Minibinder variants against a Verrucomicrobiota AIG2-like domain

The binder covered a surface of helices and loops where aromatic and aliphatic side chains lay among charged ones. This surface belonged to a gamma-glutamylcyclotransferase AIG2-like domain-containing protein from Verrucomicrobiota. Nothing was measured at the bench: every structure and outcome came from a predictive model.

Target sequence, possibly one domain of the protein: MNISDLSVFVYGTLKPGGRYWPKFCEGKVDEPIPARVKGQLYDMHLGFPGFRLDDEGWTYGHLLTFKTEEDFLRLDYLEGYDPDRPYSKNEYIRKRAQVYSTQGKPLGEVWIYEITDHMMEDCQATRIPSGNWKV

Starting minibinder, 64 residues: LDEIEEKYKNDSKKFYYALRKELRHLIFEYYADDGLDEIKKQKVEDFSNEKLIEEYKKYAELLQ

A model of the two together, with the target as the first chain:
């Protein structure tokens, strides 16, 4: 299994079975790997979750590795992330994080989309203690 | 549009975040064969609230 610069951990609508999986991921990634990342999962009350990196808690999802850079970069568009714009103009920020198997085996560093502070506040985000978004 | 309006009728910030996300999806669907450069030209993050509604209606009609 190869982690690359096109690897991303997804925890919400982009997971297999999620709303945006068919258009953004299906047929464009290697076999998805069930995985987890340290941090807290939130309900944004908009039909999708948000995630915050944290030393406590686990968020569960899938490790995806895109076959092409173009398909990977389309995620930035969907998530409202532009690296050339200030933080206040973004909805999610793409960050690096250590990903683990569901049993806790380290798999390497990958990308993850972290929800911005202003979206957390504006949407009155509430924590999902299980760390699992139901698709 | 009416479903989003009904669901978030008492919270305009959530309404426009939801609308913006839905518009991105419609634009992606409409330009699916054209590539990322064409999708990026739409600049959804720069739209005013009035423009978001206008563009959402446009693409919803174009995709029907």
């Amino acid at each position: 299994m190869n982690i690359s610069d096109l690897s991303v951990f997804v925890y919400g609508t982009l997971k297999p079975g999620g709303r945006y999986w068919p258009k953004f991921c299906e047929g464009k990634v290697d076999e998805p790997i069930p995985a987890r990342v340290k941090g807290q999962l939130y309900d944004m009350h908009l039909g999708f979750p948000g995630f915050r990196l944290d030393d406590e808690g686990w968020t569960y999802g899938h490790l995806l590795t895109f076959k092409t850079e173009e398909d990977f970069l389309r995620l930035d568009y969907l998530e409202g992330y532009d690296p050339d714009r200030p933080y206040s103009k973004n909805e999610y920020i793409r960050k690096r994080a250590q990903v683990y198997s569901t049993q806790g085996k380290p798999l390497g560093e990958v990308w993850i989309y972290e929800i911005t502070d202003h979206m957390m506040e504006d949407c009155q985000a509430t924590r999902i203690p299980s760390g699992n978004w139901k698709v | 549009l009416d479903e989003i309006e009904e669901k978030y009728k008492n919270d305009s910030k959530k309404f426009y975040y939801a609308l913006r996300k839905e518009l991105r999806h419609l634009i992606f669907e409409y330009y699916a064969d054209d590539g990322l450069d064409e999708i990026k030209k739409q600049k959804v993050e720069d739209f005013s609230n009035e423009k978001l509604i206008e563009e959402y209606k446009k693409y919803a009609e174009l995709l029907q």

The binder's second helix supplied most of the interface. Its early turns met target Leu46, Met119, Asp122 and Cys123, and its later turns crossed target Tyr20, Phe24, Tyr77 and Leu78. The third helix lay against the target helix bearing Glu70, Arg74 and Tyr77. Each variant was made from and compared with the working design, meaning the best so far, and mutations were carried forward only when the variant ranked better.

1. The paired mutations p.Lys13Arg and p.Arg20Lys, both in helix 2, ranked worse than the start. Binder Arg13 kept the lysine's packing and salt bridge with target Asp122, while binder Lys20 formed a salt bridge with target Glu91, which the arginine had only grazed. These contacts did not explain the decline, and neither mutation was tested alone.

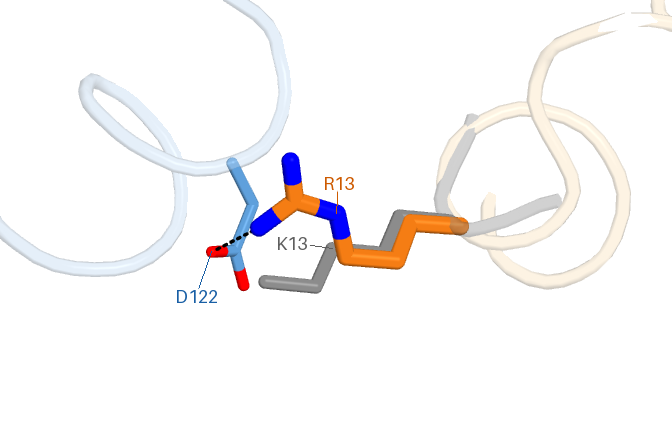
The p.Lys13Arg site beside target Asp122, with the old side chain gray, the new one orange and the target residue blue. The close-ups each come from a single predicted structure, whose polar contacts are dashed; the discussion ignores those that don't recur across predictions.

2. In helix 3, p.Ile39Val left the ranking about the same. Valine, one carbon smaller, still rested against target Tyr77, and the backbone of binder Arg24 gained a hydrogen bond to that tyrosine. The working design kept isoleucine.

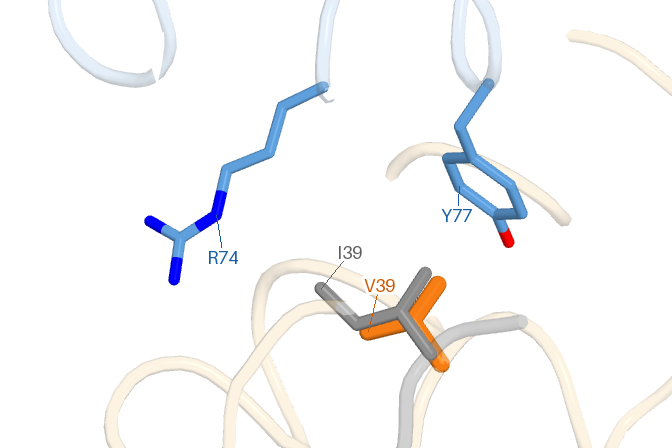
Mutation p.Ile39Val with target Arg74 and Tyr77.

3. Adding a hydroxyl in helix 2 through p.Phe28Tyr made no appreciable difference in silico. The ring stayed against target Lys23, Phe24 and Arg74, and gained hydrogen bonds to target Lys28, Arg74 and the Lys23 backbone. These bonds may have only repaid the cost of taking polar groups out of water.

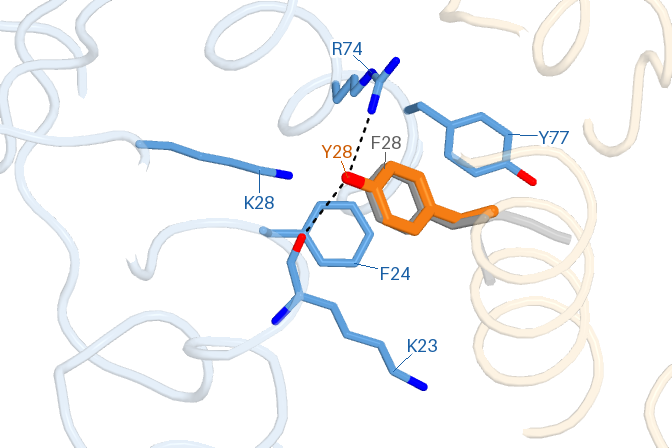
Mutation p.Phe28Tyr among target Lys23, Phe24, Lys28, Arg74 and Tyr77.

4. A variant combining p.Tyr17Leu in helix 2 with p.Glu45Lys in a loop was predicted to diminish binding. Binder Tyr17 had contacted target Leu46, Glu91, Met119, Asp122 and Cys123, hydrogen bonding to Asp122, whereas leucine reached only Leu46. Binder Lys45 turned a like-charge approach to target Asp82 into a salt bridge but brought positive charge near target Arg85. Losing the ring was a plausible cause, though not an isolated one.

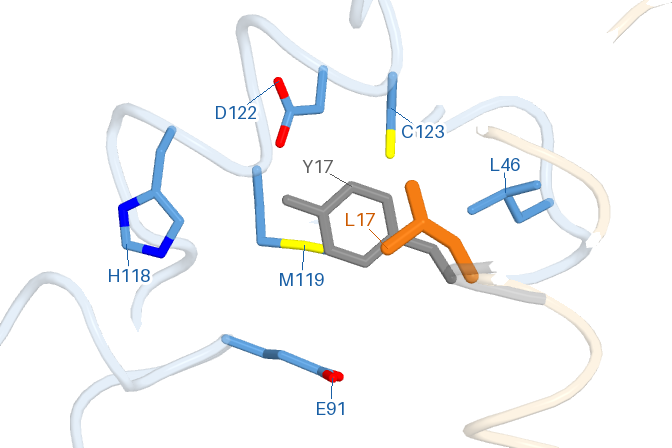
Mutation p.Tyr17Leu with target Leu46, Glu91, Met119, Asp122 and Cys123.

5. With p.Ile39Phe, predicted binding was essentially unchanged. The larger side chain reached target Arg74 as well as Tyr77, but nearby binder Leu36 lost its contacts with target Glu70, Leu73 and Arg74. Gains and losses along helix 3 may have cancelled.

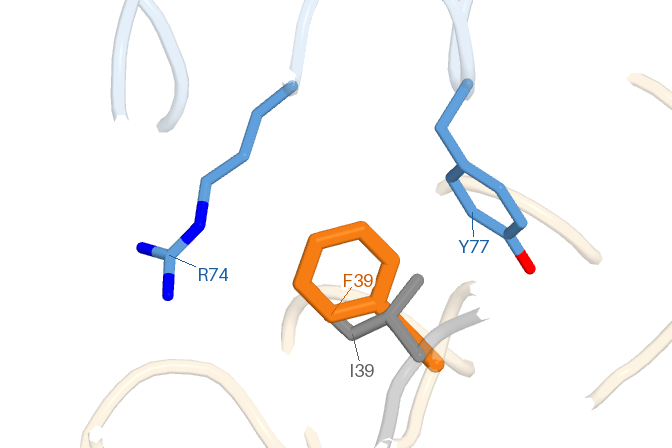
Mutation p.Ile39Phe beside target Arg74 and Tyr77.

6. The helix 2 mutation p.Tyr31Phe ranked better and entered the working design. Neither ring made a steady contact with the target, although the backbone of binder Gln42 gained a hydrogen bond to target Tyr77. The benefit was presumably indirect, perhaps arising from how the binder packed without the hydroxyl.

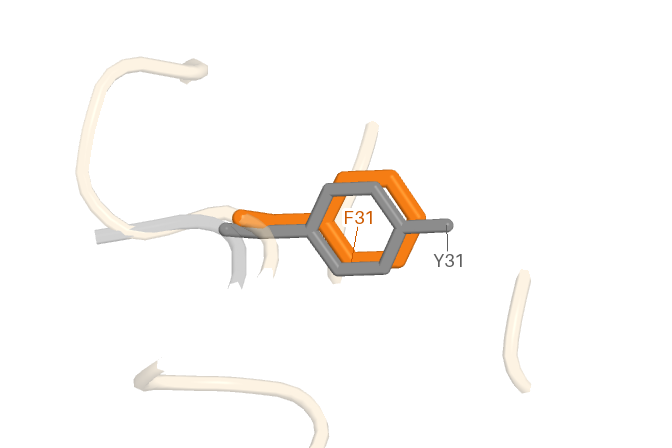
Mutation p.Tyr31Phe, with no target residue near enough to draw.

7. Together, p.Tyr17Lys and p.Asp46Tyr ranked far worse. Binder Tyr17 had occupied the patch around target Leu46 and Met119, and binder Asp46, in a loop, had formed a salt bridge with target Arg85. The variant could not be placed reliably on the target, so its new contacts and each mutation's share of the loss remained unknown.

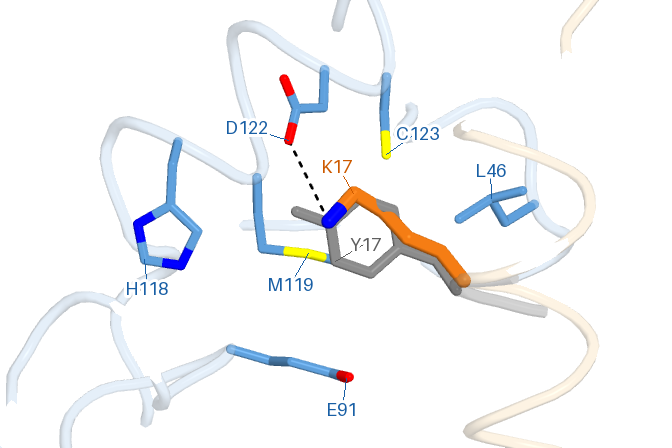
Mutation p.Tyr17Lys with target Leu46, Glu91, His118, Met119 and Asp122.

8. The combination of p.Arg20Asn in helix 2 and p.Gln42Ile in a loop outperformed the working design in silico, and both were carried forward. Binder Asn20, like the arginine, only brushed target Glu91, and binder Ile42 made marginal contact with target Tyr77 in place of a backbone hydrogen bond. Elsewhere, binder Lys14 gained a hydrogen bond to target Gln124 and binder Lys40 a salt bridge to target Asp82, while binder Leu36 let go of target Glu70. Neither mutation could be credited separately.

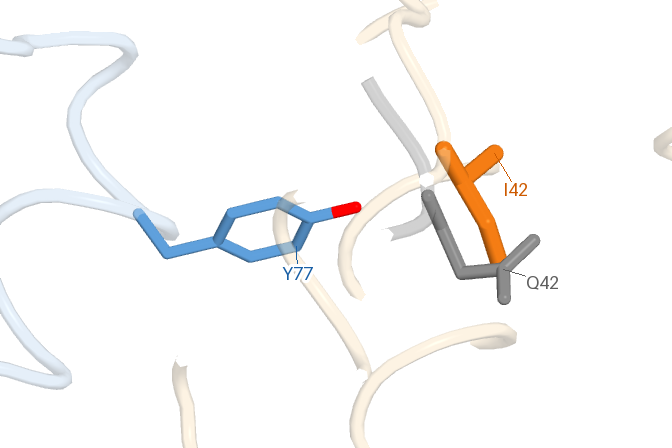
Mutation p.Gln42Ile beside target Tyr77.

9. Mutation p.Lys40Arg in helix 3 was neutral in the ranking. Arginine preserved the salt bridge to target Asp82, packed against it and hydrogen bonded to the backbone of target Tyr81. It also approached target Arg85, where repulsion may have offset those additions.

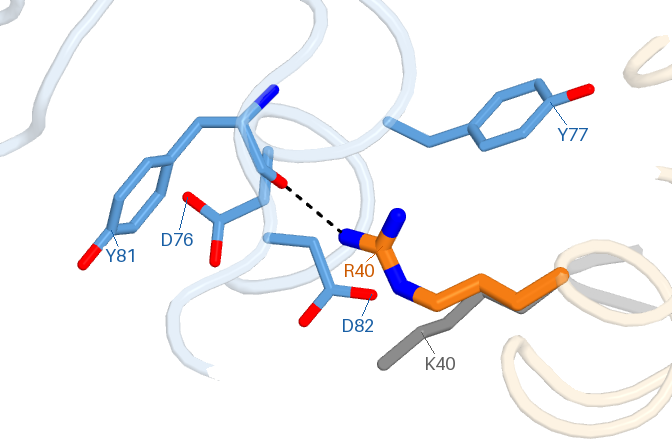
Mutation p.Lys40Arg with target Asp76, Tyr77, Tyr81 and Asp82.

10. The p.Phe28Asn variant was predicted to boost binding greatly and became the working design. Where phenylalanine had leaned on target Lys23, Phe24 and Arg74, asparagine touched Phe24 and hydrogen bonded to Arg74. Binder His25 now reached target Lys23 and binder Glu22 engaged target Tyr20, although the salt bridge from binder Lys40 was lost. Because tyrosine here had also bonded to target Arg74 without benefit, the smaller size probably mattered, perhaps letting helix 2 settle closer.

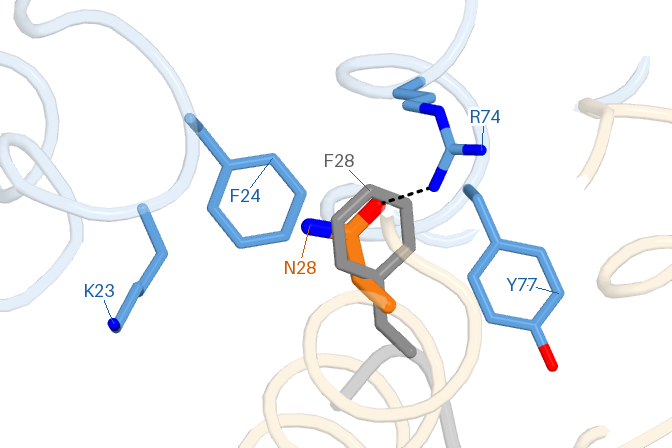
Mutation p.Phe28Asn among target Lys23, Phe24, Arg74 and Tyr77.

11. Removing a methyl group through p.Ala18Gly gave a variant that ranked far worse. Both residues scarcely reached target Leu46, but neighboring binder Tyr17 lost its packing there. Glycine favors helices much less than alanine does, so it may have loosened the part of helix 2 that positioned the tyrosine.

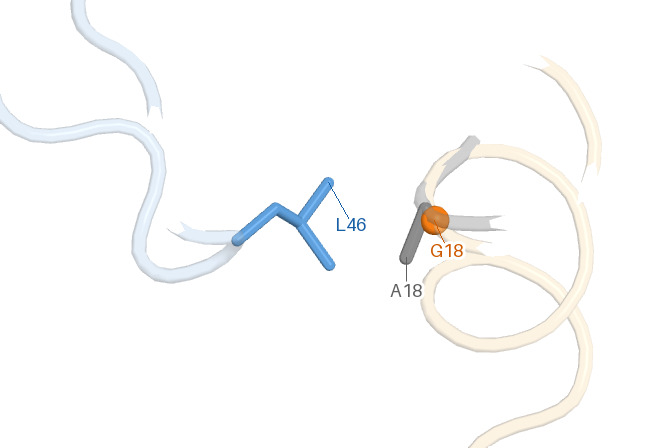
Mutation p.Ala18Gly near target Leu46.

12. In helix 3, p.Leu36Tyr ranked level with the working design. Tyrosine shared leucine's backbone hydrogen bond to target Glu70, which had returned by this stage, and its packing against target Leu73 and Arg74. Only the packing against Glu70 disappeared, and the site seemed to accommodate a ring without rewarding it.

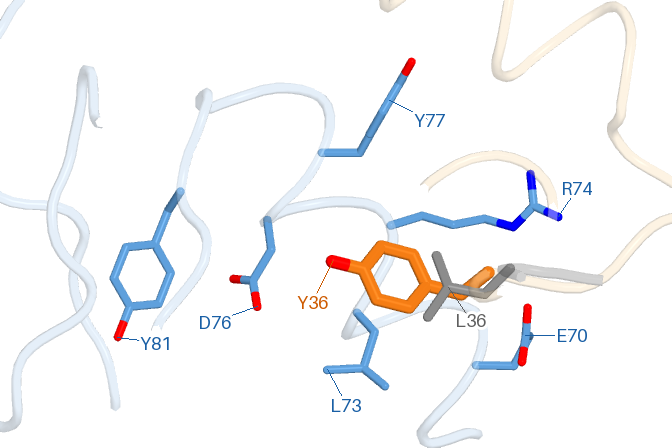
Mutation p.Leu36Tyr with target Glu70, Leu73, Arg74 and Tyr77.

13. The helix 2 variant p.Glu22Phe underperformed in silico. Glutamate had formed a salt bridge with target Arg19 and both packed against and hydrogen bonded to target Tyr20, while phenylalanine merely lay against Arg19. Binder His25 and Glu29 also lost their packing with target Lys23. A nonpolar ring appeared to be a poor substitute for the complementary charge.

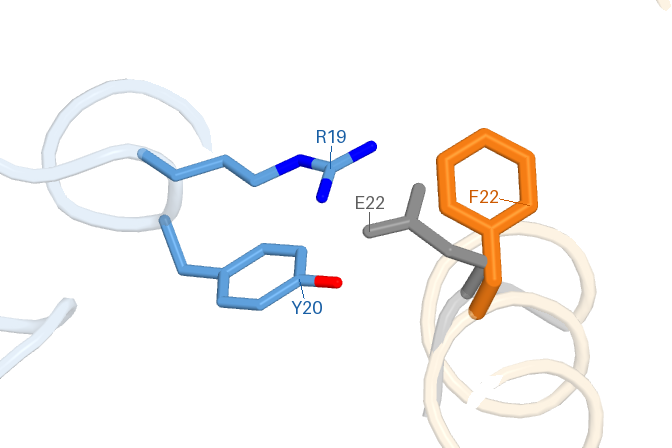
Mutation p.Glu22Phe beside target Arg19 and Tyr20.

14. On its own, p.Tyr17Thr was predicted to diminish binding sharply. Threonine retained contact with target Leu46 and Met119 but not with Glu91, Asp122 or Cys123, and binder Lys14 lost its hold on target Cys123 and Gln124. The short side chain apparently could neither fill the patch nor carry its hydroxyl as far as target Asp122.

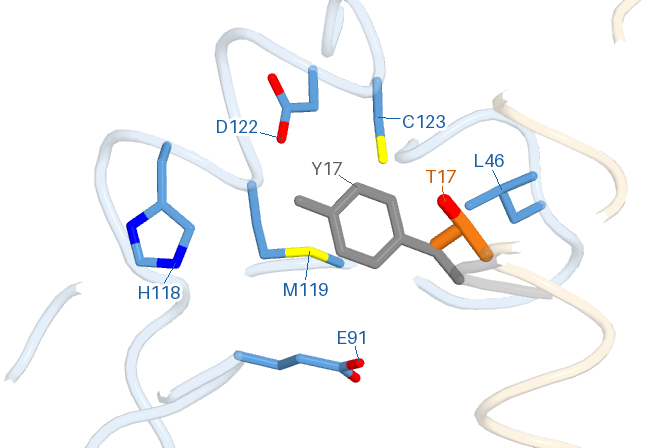
Mutation p.Tyr17Thr among target Leu46, Glu91, Met119, Asp122 and Cys123.

15. Lengthening a side chain by one methylene, p.Asn28Gln ranked worse. Glutamine kept target Phe24 and added target Tyr77, and its hydrogen bond went to the backbone of target Arg74. Despite some gains elsewhere, binder Glu22 lost target Tyr20 and binder His25 lost target Lys23. Those contacts had arrived with asparagine, supporting the idea that a short residue seated the helix better.

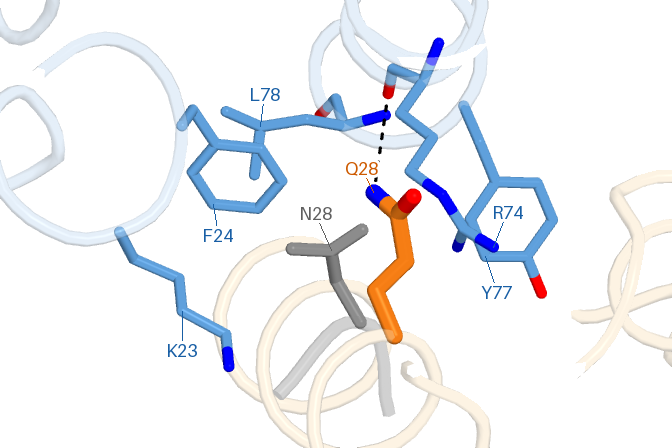
Mutation p.Asn28Gln with target Lys23, Phe24, Arg74, Tyr77 and Leu78.

16. With p.Arg24Ile in helix 2, the variant underperformed by a wide margin in silico. Isoleucine still packed against target Tyr77 and Leu78 but could not replace arginine's hydrogen bond to the Tyr77 backbone, and binder Ile27 lost contact with that tyrosine. Arginine's reach and polar tip seemed to outweigh its proximity to the like charge of target Arg85.

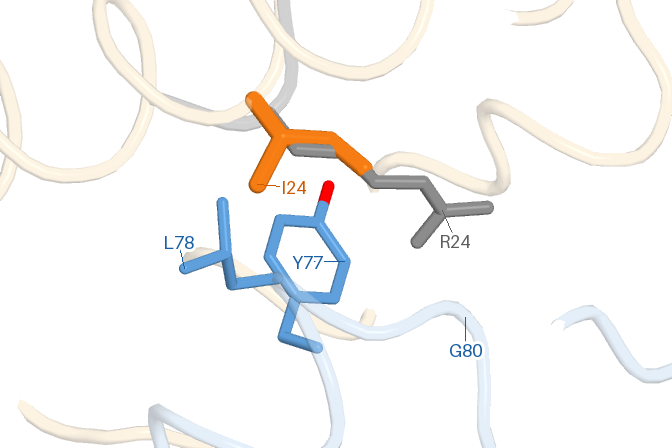
Mutation p.Arg24Ile beside target Tyr77, Leu78 and Gly80.

17. The loop mutation p.Ile42Trp ranked far worse. Binder Ile42 had by now acquired a backbone hydrogen bond to target Tyr77, and tryptophan kept it. However, backbone hydrogen bonds from binder Phe31 to target Arg74 and from binder Ile39 to target Tyr77 vanished, as did the packing of binder Glu22 against target Tyr20. The bulky indole may have displaced neighboring parts of the binder.

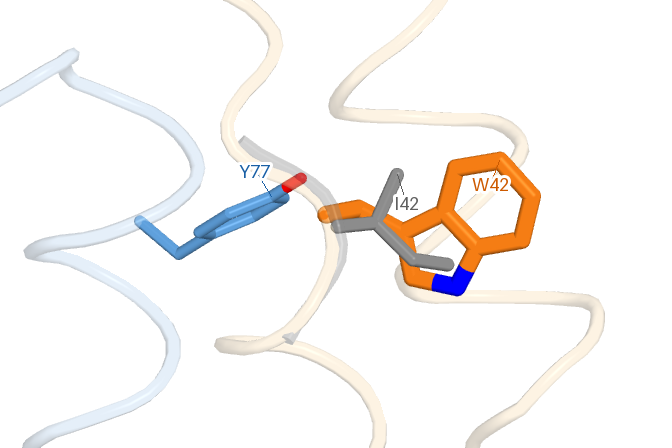
Mutation p.Ile42Trp next to target Tyr77.

The best design overall was variant 10, carrying p.Arg20Asn, p.Phe28Asn, p.Tyr31Phe and p.Gln42Ile. It ranked far better than the start, and its interface was predicted with confidence.

Final sequence: LDEIEEKYKNDSKKFYYALNKELRHLINEYFADDGLDEIKKIKVEDFSNEKLIEEYKKYAELLQ

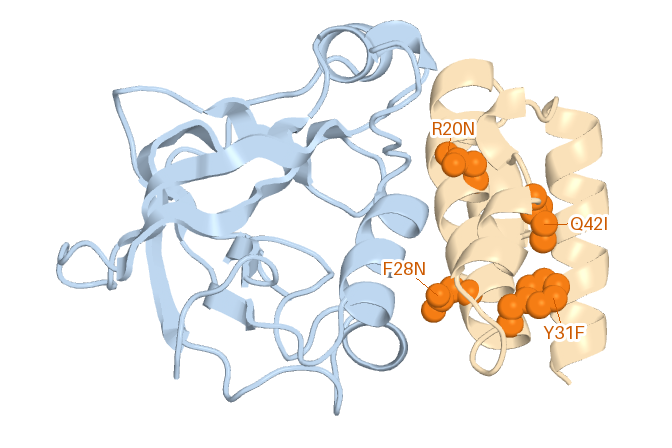
The final complex, with the target pale blue, the binder pale orange and side chains that differ from the start shown as orange spheres.

For this target, the predictions favored an interface carried by binder helix 2. That meant Tyr17 spanning the patch from target Leu46 to Asp122, helix-forming Ala18 beside it, acidic Glu22 facing target Arg19 and Tyr20, long Arg24 reaching the target Tyr77 backbone, and small, polar Asn28 against target Phe24 and Arg74. Binder Lys14, Lys21 and His25 also lined the interface but were never varied. Around this core, the predictions preferred binder Phe31 and, as a pair, Asn20 and Ile42, while binder positions 36, 39 and 40 tolerated the substitutions tried without gain.

The binder changes to avoid, by the same predictions, were loss of the ring at 17, glycine at 18, nonpolar replacements at 22 or 24, residues larger than asparagine at 28, and tryptophan at 42. Extra local contacts often brought no advantage, and the predictions tended to favor side chains that also let their neighbors stay against the target.